Researcher: The target is a head-to-tail stopper from unclassified Dolichocephalovirinae, possibly just one domain of it: MRAILRRAIRQAFLALGDIPVKATYKVKTSDSVYDPETGTSSTPSQLIDLPLVAFTRFTVKEMDRDPKIAAKDVKVLFPMEDLGREPSEDDTVIDNKGREWEIVRVLGEPSEQLGMLQCRLS

The starting design is a 91-residue minibinder: GLVEIEEKVDELFEMADNNEDEEEIVEKIEELIEQIDPEVARKNLSGAMRDLLALAKELDPEVRKIIFKIIPIFLLVAIRYEEEKEEEEHH

Predicted starting complex, target first:
């Protein structure tokens, strides 16, 4: 049952053709690592590649009914299987143009097969 | 136009959330798929959405409700993309 829906969702993203883009899911929270070669401190890469991500806007009625949704917010969609972890409001989505989108809310759905996030540009 | 499609999508979200008659939801989804011209909604997308709808008939009610909301989402994504693409090319 879950596997059938998982495949159907992936096929739906593939059917969108060139609309989905590659994006990067940036996980917050790792200990900083000092790099003696550069003399700098950095957080180790906590980046997860998402090969099929669609960005869309909320509808006017969705915004009218939910004051937590701002006009510039986007709904970010992806096959949940590509993430491999629970999404968190602490995390960030980096789109294919390098723009960083903060996750305002995880919009969750009962199947857990479609990733759905409310995001806002930093 | 896009406004009319967005209104139909919002109506479908409400119908699914309110557990309205599933046959009526299916009819409205089929109408939405047919209203989206293959040129606008991409030919493969209509087929994939019809496949999802057919799959919903074989699934548990909770999973079926999810498919009823996913189909309008994918259709809306496609329509908005084509509208934005045309605006960039002309403006």
């Amino acid at each position: 049952m879950r596997a059938i829906l998982r495949r159907a969702i992936r096929q739906a993203f593939l059917a969108l053709g060139d609309i989905p883009v590659k994006a990067t899911y940036k996980v917050k929270t790792s200990d900083s690592v000092y790099d003696p070669e550069t003399g700098t401190s950095s957080t180790p890469s906590q980046l997860i590649d998402l090969p099929l991500v669609a960005f869309t806007r909320f509808t006017v009625k969705e915004m009218d009914r939910d004051p937590k949704i701002a006009a510039k917010d986007v709904k970010v969609l992806f096959p949940m299987e590509d993430l491999g972890r629970e999404p968190s409001e602490d995390d960030t989505v980096i789109d294919n143009k390098g723009r960083e989108w903060e996750i305002v809310r995880v919009l969750g759905e009962p199947s857990e097969q479609l990733g759905m996030l409310q995001c806002r540009l930093s | 136009g896009l406004v009319e499609i967005e209104e139909k999508v919002d109506e479908l979200f409400e119908m699914a959330d309110n557990n309205e008659d599933e046959e009526e939801i299916v009819e409205k989804i089929e109408e939405l798929i047919e209203q989206i011209d293959p040129e606008v909604a991409r030919k493969n997308l209509s087929g994939a959405m019809r496949d999802l709808l057919a799959l919903a008939k074989e699934l548990d009610p909770e999973v079926r409700k999810i498919i009823f909301k996913i189909i309008p989402i994918f259709l809306l994504v496609a329509i908005r993309y084509e509208e934005e693409k045309e605006e960039e090319e002309h403006h």

How does it sit?

Modeller: Binder helices 3 and 4 lay hydrophobic side chains along the target's first helix, around I4 to L16, and helix 4 also reaches the target's strands. Binder helix 1 meets the target between T59 and R65. All structures and binding effects here are computed predictions, not experimental measurements.

Researcher: What does V77G+A78M do to the binder?

Modeller: This mutant is predicted to bind far more weakly. In helix 4, V77 rests against the target's L16 and T56, while A78 grazes L16 and I19. The mutant has no reliable placement. Glycine may leave a cavity and methionine may crowd its neighbours, but their effects cannot be separated.

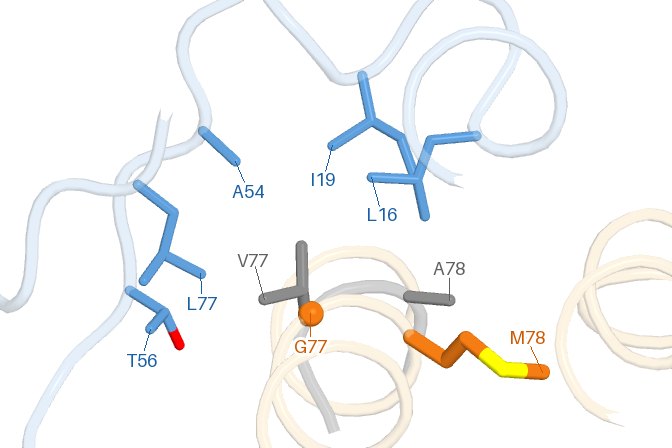
V77G+A78M overlaid on the earlier pose near target L16, I19 and T56, with old side chains gray, new ones orange and target residues blue. Each close-up shows one of several predicted models, with close polar atoms joined by dashes; some don't hold up in repeat predictions, and the text doesn't count them.

Researcher: And N44Y?

Modeller: Predicted binding is about the same. N44, in helix 3, lies against the target's A15, which tyrosine only brushes. The ring apparently adds nothing useful, so N44 stays.

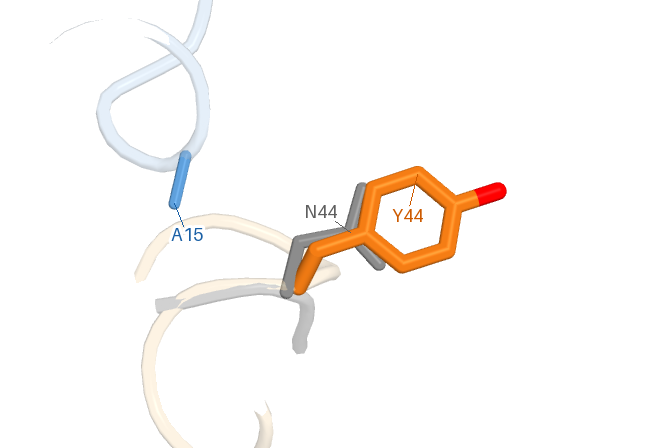
N44Y beside target A15.

Researcher: What about F74L?

Modeller: It is expected to make little difference and is not kept. From helix 4, F74 covers the target's A12, F13 and L16. Leucine retains only F13, and binder N44 and V77 each lose a contact. The contacts don't explain this tolerance.

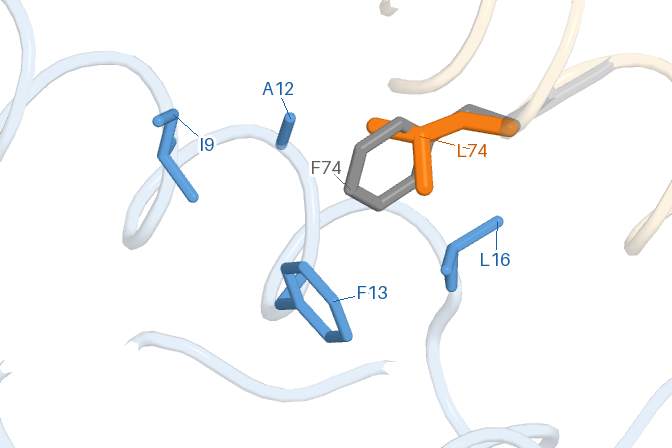
F74L with target I9, A12, F13 and L16.

Researcher: How does M49D fare?

Modeller: It is expected to hurt badly. M49, in helix 3, sits against the target's A12, and with aspartate no dependable pose emerges. Burying a charge against this nonpolar surface is probably costly.

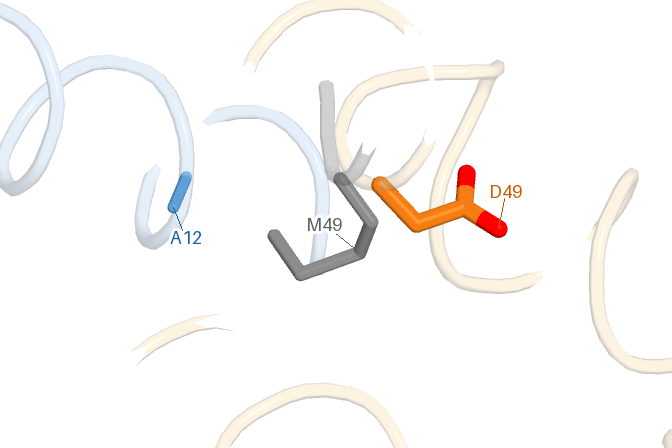
M49D near target A12.

Researcher: And R42K+I73V?

Modeller: The mutant is predicted to bind more weakly. Loop residue R42 forms a salt bridge with the target's D18 and touches I19. Lysine holds neither, although binder K43 picks up D18. In helix 4, valine keeps I73's contact with target L77. Losing arginine's reach may matter, but neither mutation is tested alone.

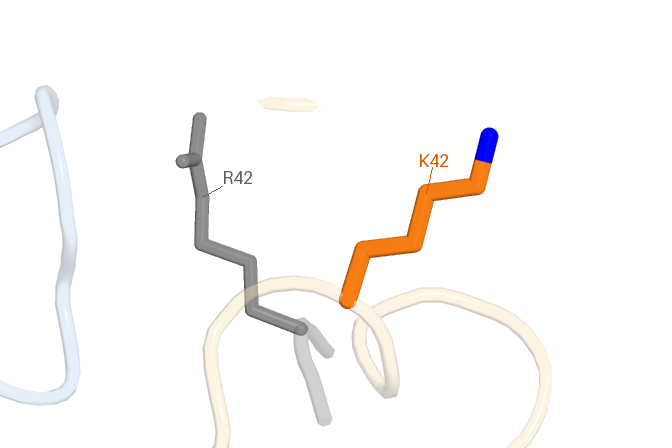
R42K, with the old binder overlaid on the new pose and no target residue near enough to draw.

Researcher: What happens with L55V?

Modeller: It is predicted to bind more tightly and becomes the working design. In helix 3, leucine touches the target's I4, whereas valine touches both I4 and L5. The shorter, branched side chain seems to fit better, even though binder N44 and L45 lose contacts.

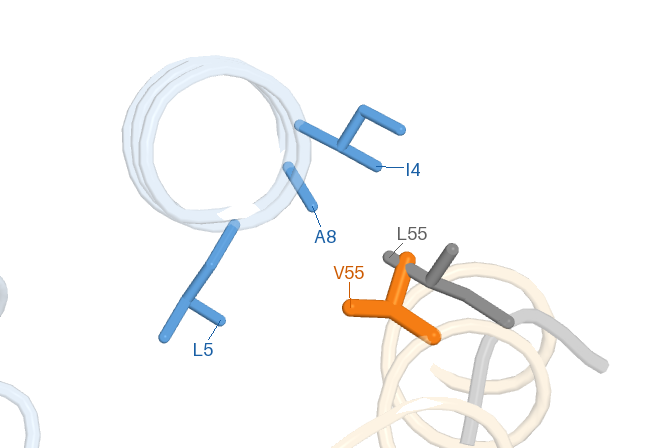
L55V with target I4, L5 and A8.

Researcher: Building on that, E62F?

Modeller: That is expected to hurt, so it is dropped. Neither glutamate nor phenylalanine at this helix 4 position contacts the target consistently. Binder R42, N44 and L45 actually gain contacts, so the interface offers no clear explanation.

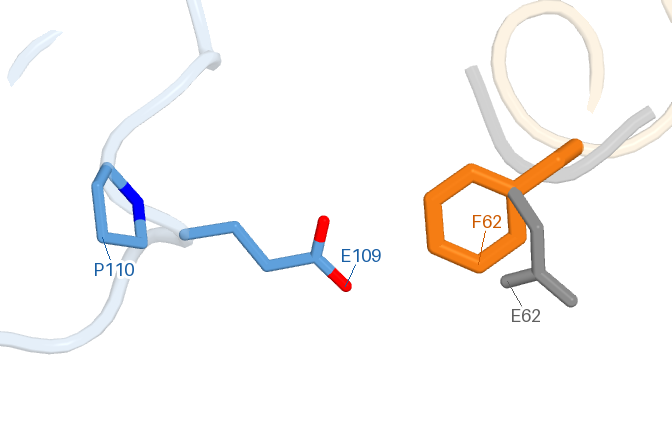
E62F near target E109 and P110.

Researcher: What about D37G+I73Q?

Modeller: This mutant is predicted to bind far more tightly, and both mutations enter the working design. Position 37, in helix 2, has no lasting target contact before or after. Glutamine at 73 preserves the packing with target L77, and also lies against K75 and hydrogen-bonds to it. An amide plausibly suits this partly polar strand surface, though the credit belongs to the pair.

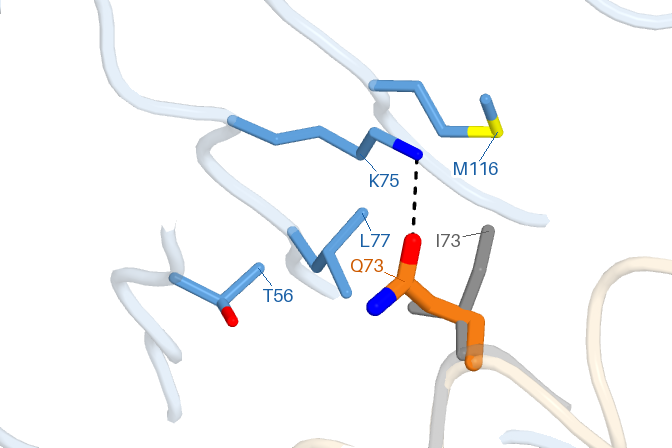
I73Q with target T56, K75, L77 and M116.

Researcher: And F13D+E84K?

Modeller: Much weaker binding is predicted. Binder F13, in helix 1, leans on the target's E62, and E84, in helix 4, forms a salt bridge with R57. Both contacts vanish, as does Q73's packing. Each mutation puts a charge near a like one, so either could be responsible.

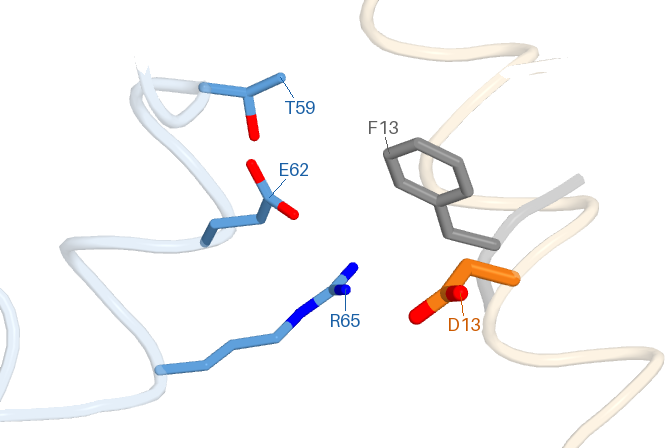
F13D near target T59, E62 and R65.

Researcher: What does R80L do?

Modeller: It is expected to hurt. R80, in helix 4, hydrogen-bonds to the target's T56 and the backbone of R57. Leucine only packs against R57, and binder E84 loses its salt bridge while E6 gains one. Those hydrogen bonds seem to outweigh any repulsion between the two arginines.

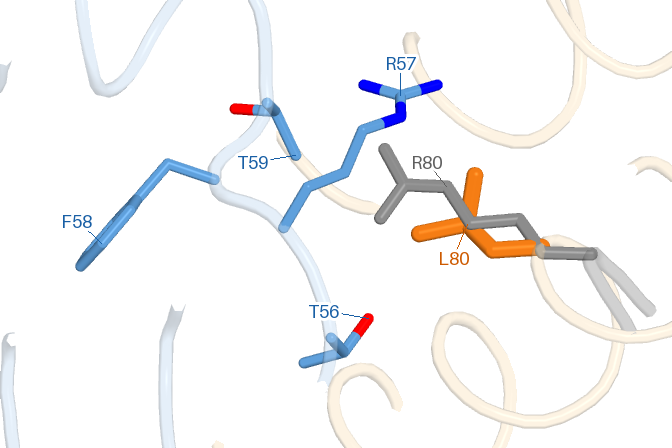
R80L with target T56, R57, F58 and T59.

Researcher: How about F13D+Y81H?

Modeller: The mutant is predicted to bind much more weakly. Aspartate loses the contact with target E62 and only skims R65. Y81, in helix 4, hydrogen-bonds to target D18 and packs against D18 and I19, while histidine keeps only I19. Q73's packing goes again. Both F13D mutants fare badly, which casts suspicion on that mutation without isolating it.

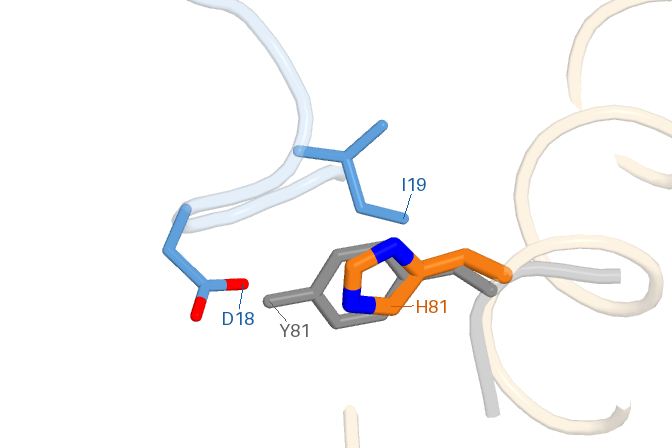
Y81H beside target D18 and I19.

Researcher: And I66S?

Modeller: It is expected to help, and joins the working design. In helix 4, isoleucine rests on the target's E109 and P110. Serine keeps P110 and hydrogen-bonds to E109. A small hydroxyl probably suits this charged loop better than a hydrocarbon does.

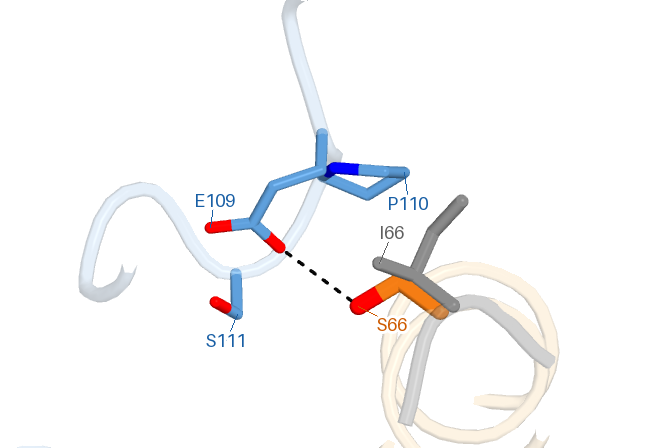
I66S with target E109, P110 and S111.

Researcher: What about D10N+E14D?

Modeller: Weaker binding is predicted for this helix 1 pair. D10 hydrogen-bonds to the target's T59 and packs against T59 and K61, while asparagine retains only K61. Aspartate at 14 preserves the salt bridge with target R65, so position 10 looks the likelier cause.

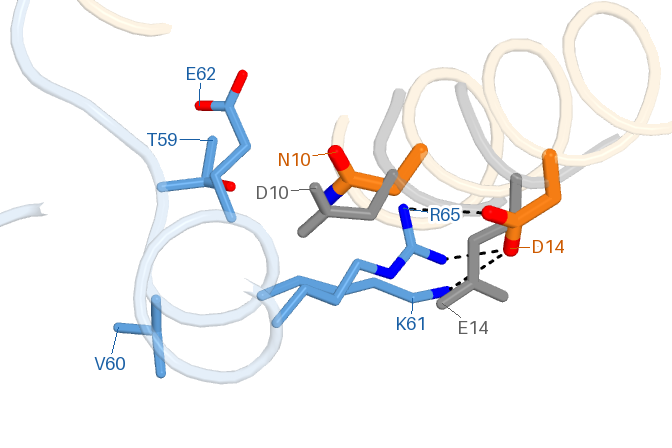
D10N+E14D with target T59, K61, E62 and R65.

Researcher: And D10N alone?

Modeller: It too is expected to hurt. The hydrogen bond to target T59 is again lost, along with binder F13's contact with target E62, despite gains at binder A48 and S66. The charged carboxylate may be a better acceptor for threonine than the amide is.

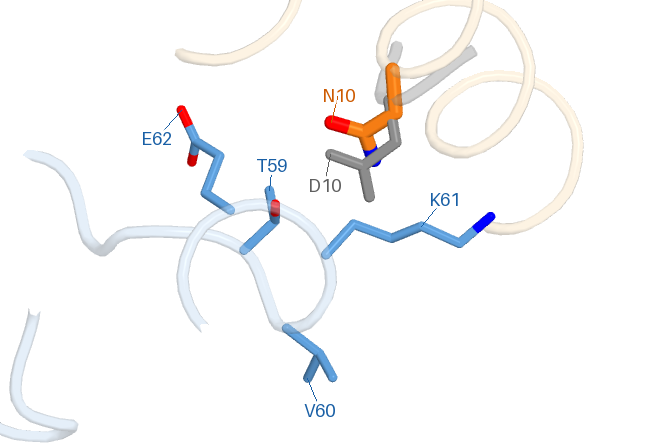
D10N with target T59, V60, K61 and E62.

Researcher: What does R80L do now that S66 is present?

Modeller: It is again predicted to bind more weakly. Both hydrogen bonds, to target T56 and R57, disappear. This time binder E84 keeps its salt bridge, which points to arginine's own bonds as the important loss.

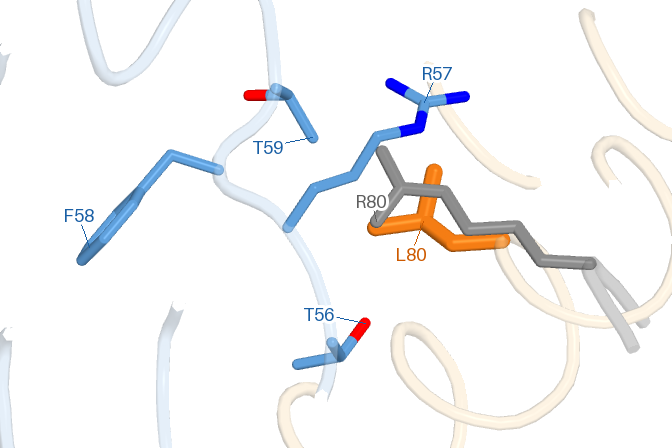
R80L beside target T56, R57, F58 and T59.

Researcher: And L76D?

Modeller: That is expected to hurt. L76, in helix 4, hardly reaches the target's T59. Aspartate brings a negative charge near target E62, and binder E6 and D10 lose their contacts with T59. Repulsion may be unsettling this patch.

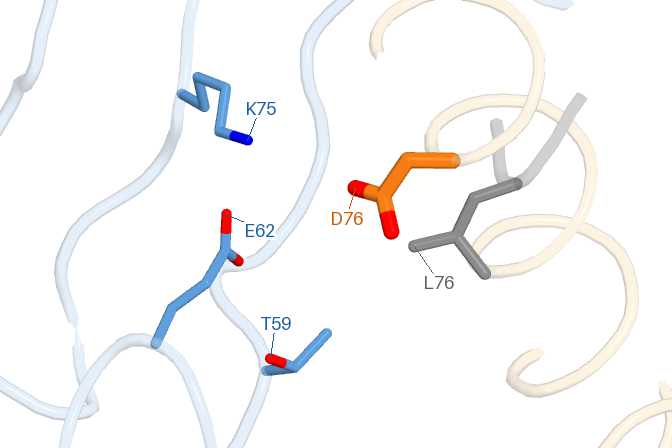
L76D near target T59, E62 and K75.

Researcher: What about E14D alone?

Modeller: Predicted binding is essentially unchanged, so E14 stays. Aspartate keeps the salt bridge with target R65 and adds one with K61. Either acid seems adequate, which supports D10N as the cause of the pair's decline.

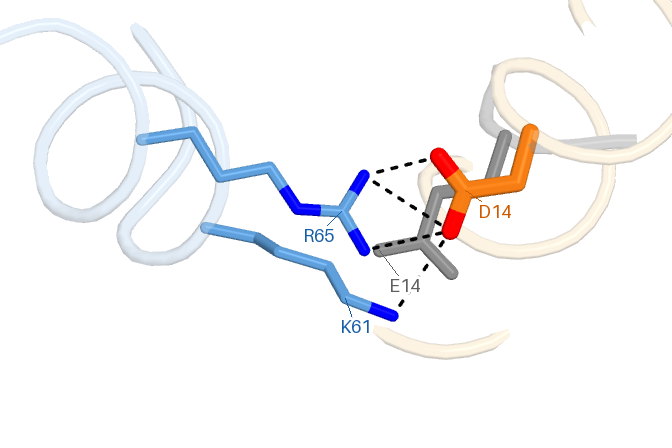
E14D with target K61 and R65.

Researcher: Which design comes out best overall?

Modeller: The one carrying D37G+L55V+I66S+I73Q, predicted to bind far more tightly than the start and with a confidently modelled interface: GLVEIEEKVDELFEMADNNEDEEEIVEKIEELIEQIGPEVARKNLSGAMRDLLAVAKELDPEVRKSIFKIIPQFLLVAIRYEEEKEEEEHH

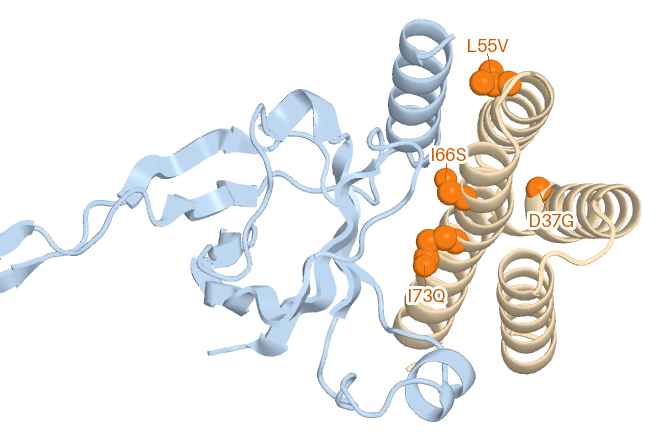
The final complex, with the target pale blue, the binder pale orange and side chains that differ from the start as orange spheres.

Researcher: So what does this target want from a binder?

Modeller: The predictions favor nonpolar side chains along the target's first helix, with binder M49 against A12 and a compact V55 against I4 and L5. Position 74 accepts phenylalanine or leucine.

Around that core they favor well-matched polar groups: binder D10 for target T59, R80 for T56 and the R57 backbone, S66 for E109, and either acid at 14 for R65. Q73 facing target K75 is also favored, though only tested alongside G37. Binder F13, R42, V77, A78, Y81 and E84 are sensible to keep, on the weaker evidence of paired mutations.

The predictions argue against aspartate at 49, acids brought close to the target's E62, phenylalanine at binder position 62, and giving up the hydrogen bonds at 10 or 80.